# Fitting a minibinder to a Nudix hydrolase surface

This site on a Nudix hydrolase domain-containing protein from Rhizobiaceae poses a mixed chemical problem. A binder must cover nonpolar side chains, satisfy exposed backbone groups and accommodate the charges among them. All structures and binding outcomes here are computed rather than measured.

Target sequence: MLQQLAQTPDALFGKGFGQQYGALCFRYKEDRSEIEILVVTSRGSRRWVIPKGWPMKGKKPYEAAAVEAWEEAGVRGRVKKDPVGRYTYLKELNTGSVAPCIVELFQIEVTEISPNFKEQGQRVLDWVSPR

Starting 79-residue binder: MIEKLNDNYEVLAEFESKDPLLVLIEHIKTKMLYIIPYDRLKAKGFSRKEKREYLYEIFILNFGEDEELFDKLFDYIFN

Predicted structure:
């Protein structure tokens, strides 16, 4: 079982964990008393997730999260530079094994939404209210 | 806040209209946020015991072996 945790590519898994950066993109509803959070479907399994992805060469963590929000969902906004949280999940690998992956979370107050973005047509987008 | 789980953690929000269920948890003192994604489709047909074991796989990665917190979270999700 443990040997089925995949050997991670290069330094991203050098400590036994993958590292990703995620975007908690929020907007205020029209009455500004409540917020909505952006979720998207993953491309492979079509499961609902927040925008997230791997580190990007030459970009700080919060910048990478912002790029993922734009590329995956066409949203931009005010990005808080310090992370607001993190979570760990088991990422299914192409080999059929799983590897742990830490997602550092950065909030983005959305100021711009565009239908024209890199992954248009590859993901379903939705804005959801907290219960 | 939807529900205080114990002295240290509270559920701020959940997005139950989606699958996986996304539960947003906050550490009360530090304000750090955590997400617990519970995949109800993968758990379809599981017994209550199997659902508990499945949730624990995700839980332990985020909170360690905190059994009291886990029991509270499990009850929150499934009661």
């Amino acid at each position: 079982m443990l040997q089925q945790l995949a050997q991670t590519p290069d330094a991203l898994f050098g400590k036994g964990f993958g590292q990703q950066y995620g975007a908690l993109c929020f907007r205020y509803k029209e009455d500004r008393s409540e917020i909505e959070i952006l979720v998207v479907t993953s491309r492979g399994s079509r499961r609902w997730v927040i925008p997230k992805g791997w580190p990007m060469k030459g970009k700080k963590p919060y910048e990478a999260a912002a790029v993922e929000a734009w590329e995956e969902a066409g949203v931009r906004g005010r990005v808080k530079k310090d992370p607001v949280g993190r979570y760990t999940y088991l990422k299914e690998l192409n080999t059929g094994s799983v590897a742990p992956c830490i997602v550092e979370l950065f909030q983005i107050e959305v100021t711009e939404i565009s239908p024209n973005f890199k992954e248009q047509g590859q993901r379903v987008l939705d804005w959801v209210s907290p219960r | 806040m939807i529900e205080k789980l114990n002295d240290n953690y509270e559920v701020l929000a959940e997005f139950e209209s989606k699958d996986p269920l996304l539960v947003l948890i906050e550490h009360i003192k530090t304000k750090m946020l955590y997400i617990i994604p519970y995949d109800r489709l993968k758990a379809k047909g599981f017994s209550r015991k199997e659902k508990r074991e499945y949730l624990y796989e995700i839980f332990i990665l985020n909170f360690g072996e905190d059994e009291e917190l886990f029991d509270k979270l499990f009850d929150y999700i499934f009661n």

Each design changes the working design, meaning the best binder so far, and is compared with it.

## The strand and loop near the target's C-terminal end

Q: Binder K18 touches target V39, W48 and V128 and forms a salt bridge with D126, while binder M32 rests against target V84 and G85. Is changing K to F at position 18 and M to H at position 32 predicted to help?

A: No, it is a large step backward and is dropped. No reliable bound arrangement emerges. Losing the salt bridge may contribute, but either change could be responsible.

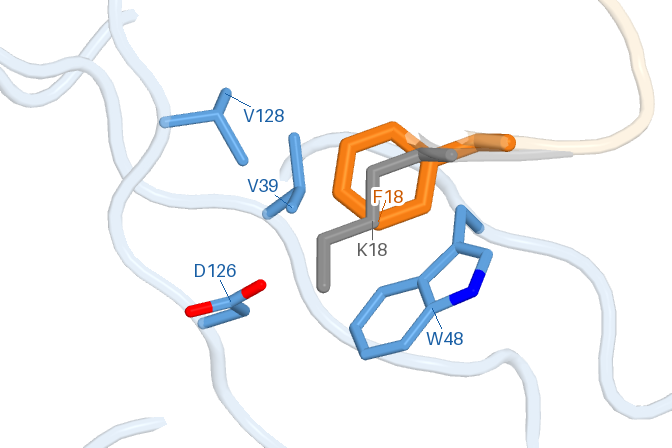
K to F at position 18, with the old side chain gray, the new one orange, and target V39, W48, D126 and V128 blue. The close-ups each come from a single predicted structure, whose polar contacts are dashed; some don't hold up in repeat predictions, and the text doesn't count them.

Q: Binder A13 touches target P130, and binder E14 holds target R131 by a backbone hydrogen bond and a salt bridge. How does A to Q at position 13 with E to L at position 14 rank?

A: Below the working design in predicted binding. Q13 still touches target P130, but L14 only grazes target P130 and R131, and binder D19 loses its salt bridge to target R47. These lost polar links probably matter.

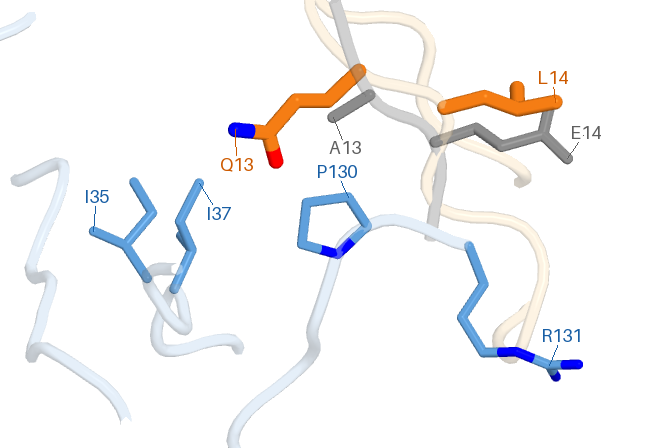
A to Q at position 13 and E to L at position 14, near target I35, I37, P130 and R131.

Q: Binder D19 forms a salt bridge with target R47 and a backbone hydrogen bond with target W48. Is D to N at position 19 an improvement?

A: Yes, predicted binding improves, and N19 is kept. The backbone bond survives without the salt bridge, and binder I35 gains contact with target I50. A neutral amide may let this loop settle more favorably.

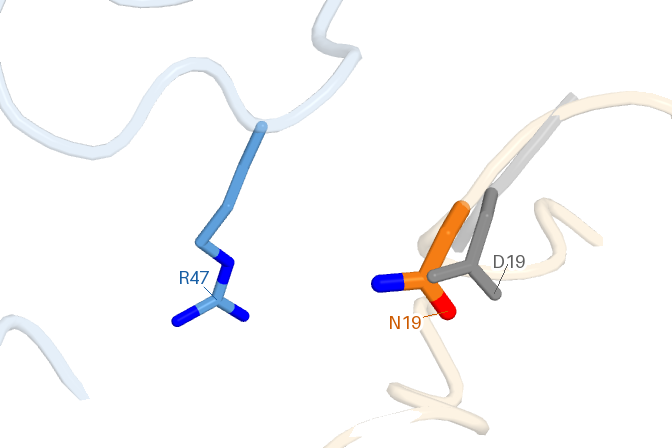
D to N at position 19, beside target R47.

Q: Binder I77, in the second helix, has no steady target contact. Is I to V at position 77 expected to help?

A: No, it is a step backward, so I77 stays. Valine makes no lasting contact either, leaving the result unexplained.

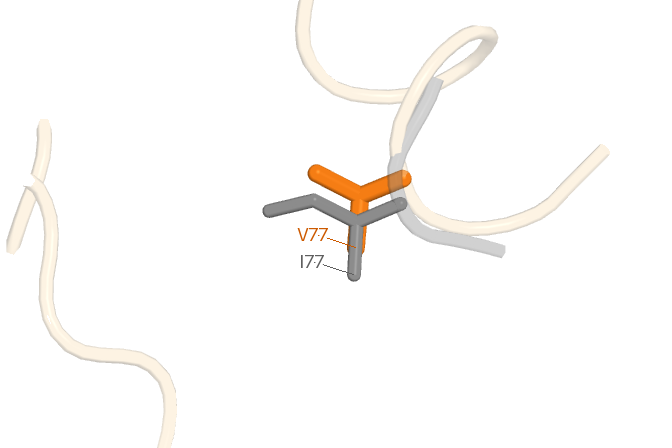
I to V at position 77, with no target residue near enough to draw.

Q: Binder K18 now lies against target W48 and pairs with target D126. Where does K to Q at position 18 rank?

A: Far below the working design in the prediction. Glutamine touches and hydrogen-bonds to both target residues but cannot form a salt bridge. This isolated change suggests that the positive charge matters here.

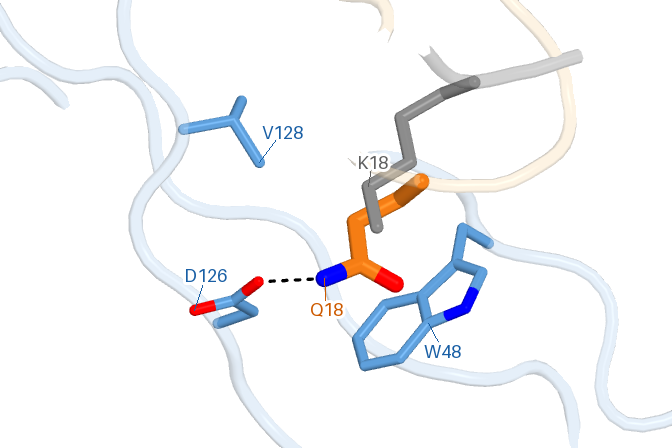
K to Q at position 18, near target W48, D126 and V128.

Q: Binder E14 now only brushes target S129, P130 and R131, and binder V23 has no steady contact. Does E to V at position 14 with V to I at position 23 improve binding?

A: Yes, the prediction improves, and both carry forward. The binder shifts: V14 touches target R131 and bonds to its backbone, binder E16 bonds to the backbone of target S129, and binder F15 reaches target I35. I23 stays off the interface. Valine's preference for strands may help the pairing, though neither change is isolated.

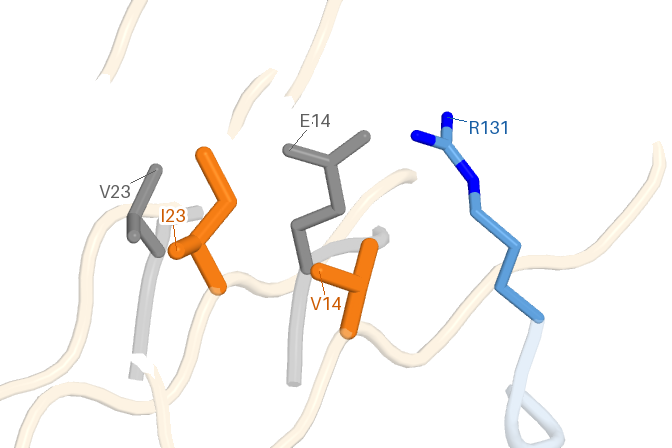
E to V at position 14 and V to I at position 23, with target R131.

## The periphery and the nonpolar patch

Q: Binder Y38, I60 and F63 make no persistent target contacts. Is combining Y to R at position 38, I to H at position 60 and F to I at position 63 a predicted improvement?

A: No, it is a large setback, and no dependable pose is found. The original residues, which stay, may support the binder's own fold.

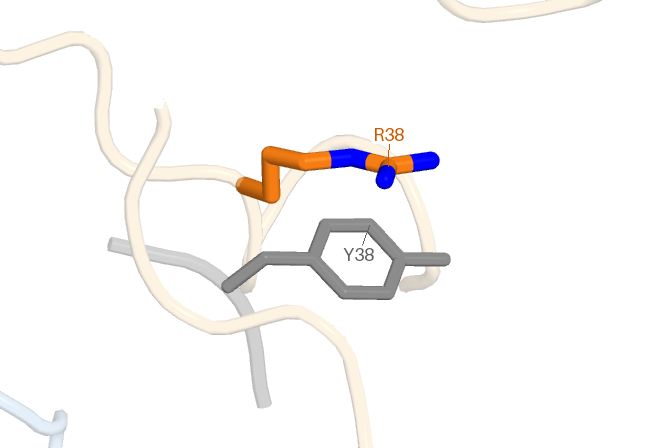
Y to R at position 38, with no target residue within drawing range.

Q: Binder E3 has no steady contact, while binder I77 now makes a backbone hydrogen bond to target R131. How does E to K at position 3 with I to V at position 77 rank?

A: Above the working design in predicted binding, so both are kept. V77 retains the bond, and K3 gains no steady partner, so the contacts offer no explanation. Since valine alone fared worse earlier, either K3 or the altered pose may make the difference.

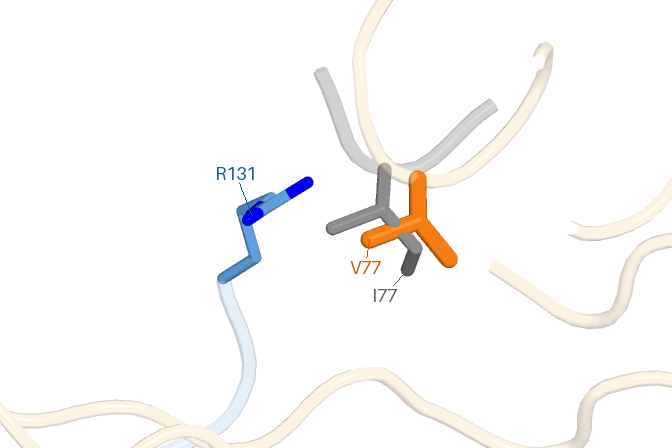
I to V at position 77, beside target R131.

Q: Binder V14 pairs with the backbone of target R131, and binder F15 covers target I35, I37, V128, S129 and P130. Is V to L at position 14 with F to L at position 15 an improvement?

A: No, it is modelled as on par and is not adopted. L14 keeps the backbone bond, and L15 loses only target I35. Binder L22 and L61 gain contacts with target V128 and L2, respectively. Leucine appears adequate at both positions in this pose.

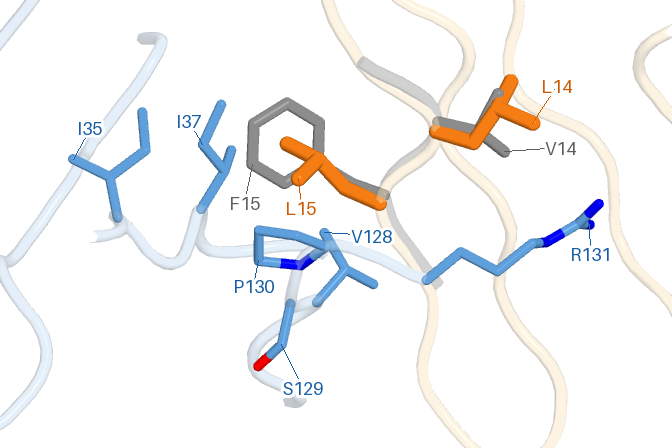
V to L at position 14 and F to L at position 15, near target I35, I37 and V128 through R131.

Q: Binder L22 touches target I37, and binder I35 sits against target L24, I50, Y87 and L105. Is L to I at position 22 with I to W at position 35 predicted to help?

A: No, it loses ground and is discarded. I22 has no steady contact, and W35 trades target L105 for I37. The pose shifts, breaking the backbone bond between binder E16 and target S129. Tryptophan's bulk or isoleucine's branching may spoil the fit.

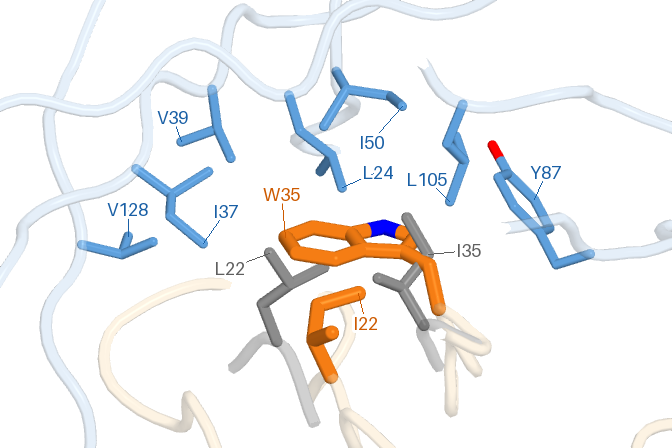
L to I at position 22 and I to W at position 35, near target L24, I37, I50, Y87 and L105.

## Around target W48

Q: Binder P20 touches target V39, W48 and V128, while binder N8 and L41 lack steady contacts. Where does a design with N to D at position 8, P to A at position 20 and L to E at position 41 rank?

A: Higher in predicted binding, and it becomes the working design. A20 touches target W48, E41 hydrogen-bonds to it, and D8 finds no steady partner. Binder N19 gains contact with target W48 and a hydrogen bond to D126, while binder L22 reaches target I50. A closer fit around the tryptophan may explain the joint gain.

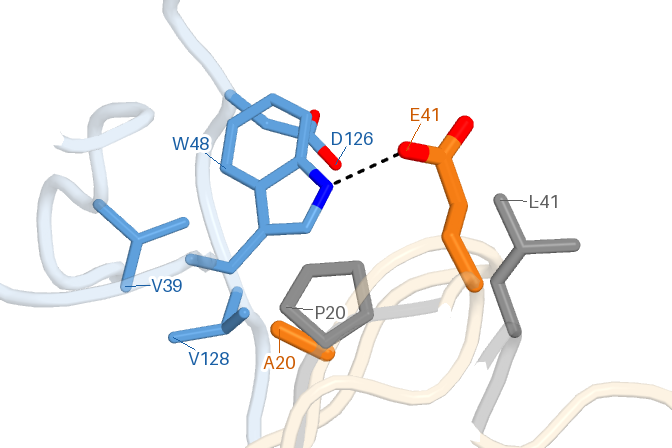
P to A at position 20 and L to E at position 41, near target V39, W48, D126 and V128.

Q: Binder N19 touches target W48 and hydrogen-bonds to target D126. Is N to I at position 19 an improvement?

A: No, predicted binding falls, so N19 stays. Isoleucine touches both residues, but its side chain cannot hydrogen-bond. Together with the aspartate result, this suggests a preference for a neutral polar group.

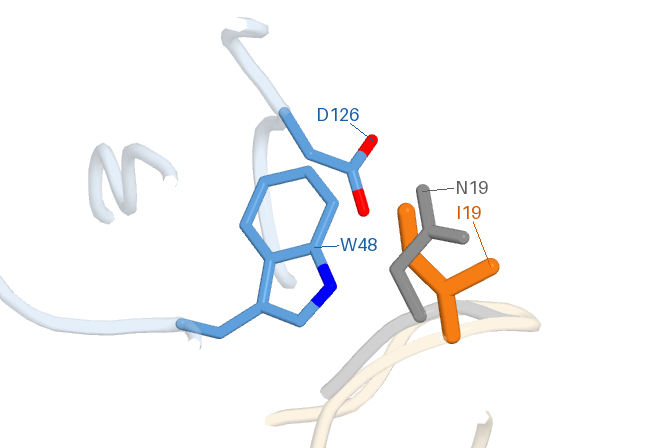
N to I at position 19, beside target W48 and D126.

Q: Binder D39 hydrogen-bonds to the backbone of target W48, and binder I58 touches target Y89. Is D to F at position 39 with I to L at position 58 expected to help?

A: No, it is a step backward, and neither is kept. F39 lies against target R47 and W48 without the hydrogen bond, L58 loses contact, and binder E41 no longer bonds to target W48. Aromatic packing apparently cannot repay these losses.

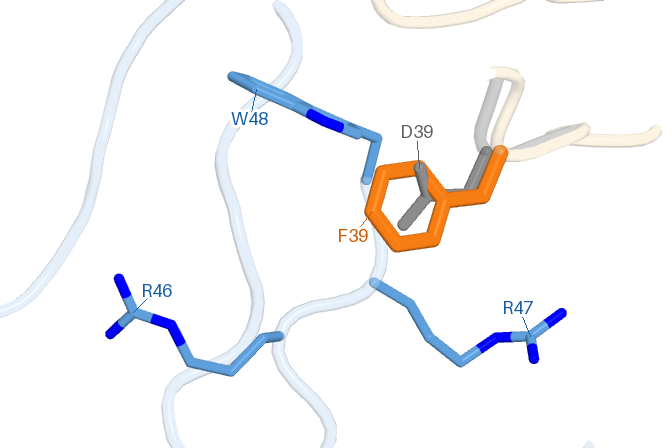
D to F at position 39, near target R46, R47 and W48.

## The target strand edge at V84 and R86, and the region around R47

Q: Binder L22 touches target I37, I50 and V128, while binder L33 rests on target V84 and pairs with the backbone there and at R86. How does L to F at position 22 with L to N at position 33 rank?

A: Far below the working design in the prediction. F22 leaves target I37 and adds V39, W48 and V49. N33 still hydrogen-bonds to the target strand but loses the nonpolar contact, and binder I35 leaves target Y87. Crowding at 22, polarity at 33, or both could be responsible.

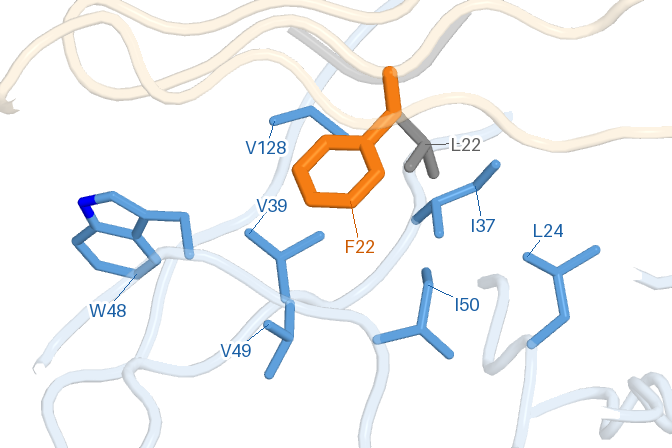
L to F at position 22, among target I37, V39, W48, V49, I50 and V128.

Q: Binder Y34 leans on target R86, and binder K42 touches the similarly charged target R47. Is Y to E at position 34 with K to E at position 42 an improvement?

A: No, predicted binding is worse, and both are dropped. Each glutamate forms a salt bridge with its arginine, but binder M32, L33 and I35 lose packing against target G85, V84 and Y87, respectively. The disturbed fit may outweigh the matched charges.

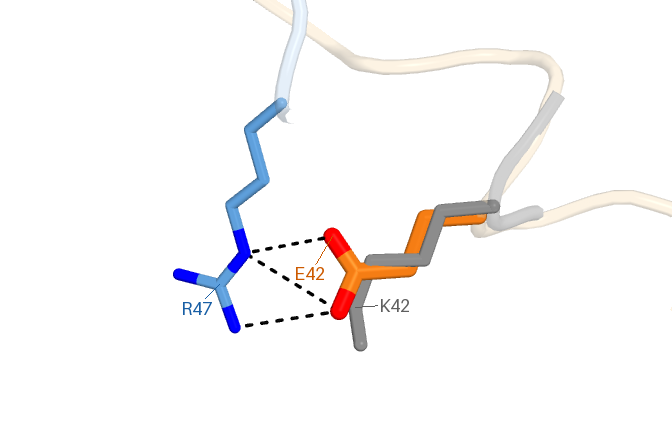
K to E at position 42, beside target R47.

Q: Binder Y54, in the first helix, only grazes target R47. Is Y to D at position 54 predicted to help?

A: No, it is roughly equal, so Y54 stays. Aspartate has no steady contact, and binder I58 leaves target Y89, suggesting that these contacts contribute little.

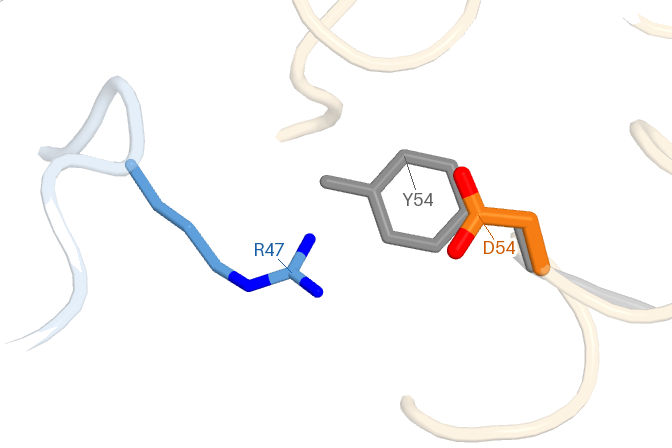
Y to D at position 54, near target R47.

Q: Binder L33 touches target V84 and pairs with the backbone of target V84 and R86. Where does L to W at position 33 rank?

A: Level with the working design in predicted binding, so L33 stays. Tryptophan preserves these contacts and also reaches target L24. There seems to be room for a larger nonpolar group, without clear benefit.

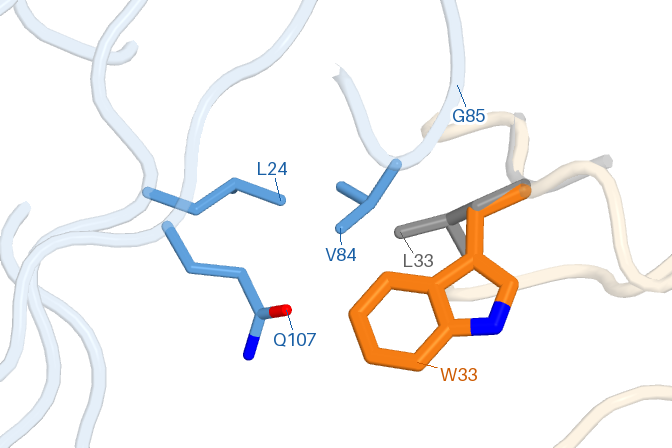
L to W at position 33, near target L24, V84, G85 and Q107.

## The whole interface

The best design carries K3, D8, V14, N19, A20, I23, E41 and V77. It ranks far above the start in predicted binding, with a confidently modelled interface.

Final sequence: MIKKLNDDYEVLAVFESKNALLILIEHIKTKMLYIIPYDREKAKGFSRKEKREYLYEIFILNFGEDEELFDKLFDYVFN

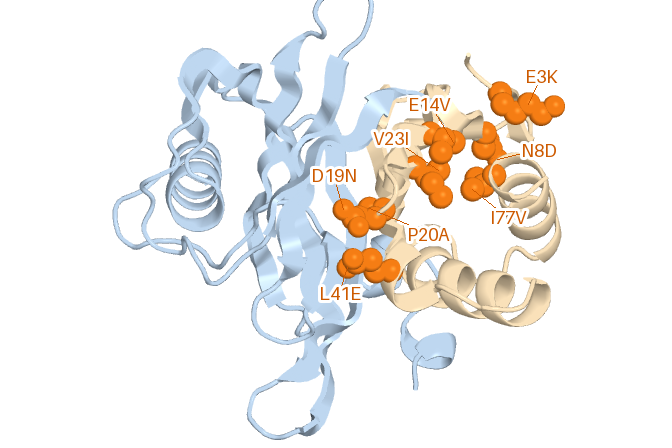
The final complex, with the target pale blue, the binder pale orange and side chains that differ from the start as orange spheres.

The predictions favor backbone pairing along both target edges: binder positions 14 and 16 with target R131 and S129, and binder position 33 with target V84 and R86. They also favor well-fitting nonpolar side chains on the binder: F or L at 15, L at 22, L or W at 33, and I at 35. Near target W48 and D126, they favor a binder with positive K18, neutral polar N19, and hydrogen-bond acceptors at 39 and 41, although the evidence for those acceptors comes from combined changes.

The predictions argue against neutralizing binder position 18 or making 19 nonpolar. Combined changes also suggest caution about enlarging binder residues 22 or 35, replacing hydrophobic residues that may support the fold, and gaining salt bridges at the expense of packing.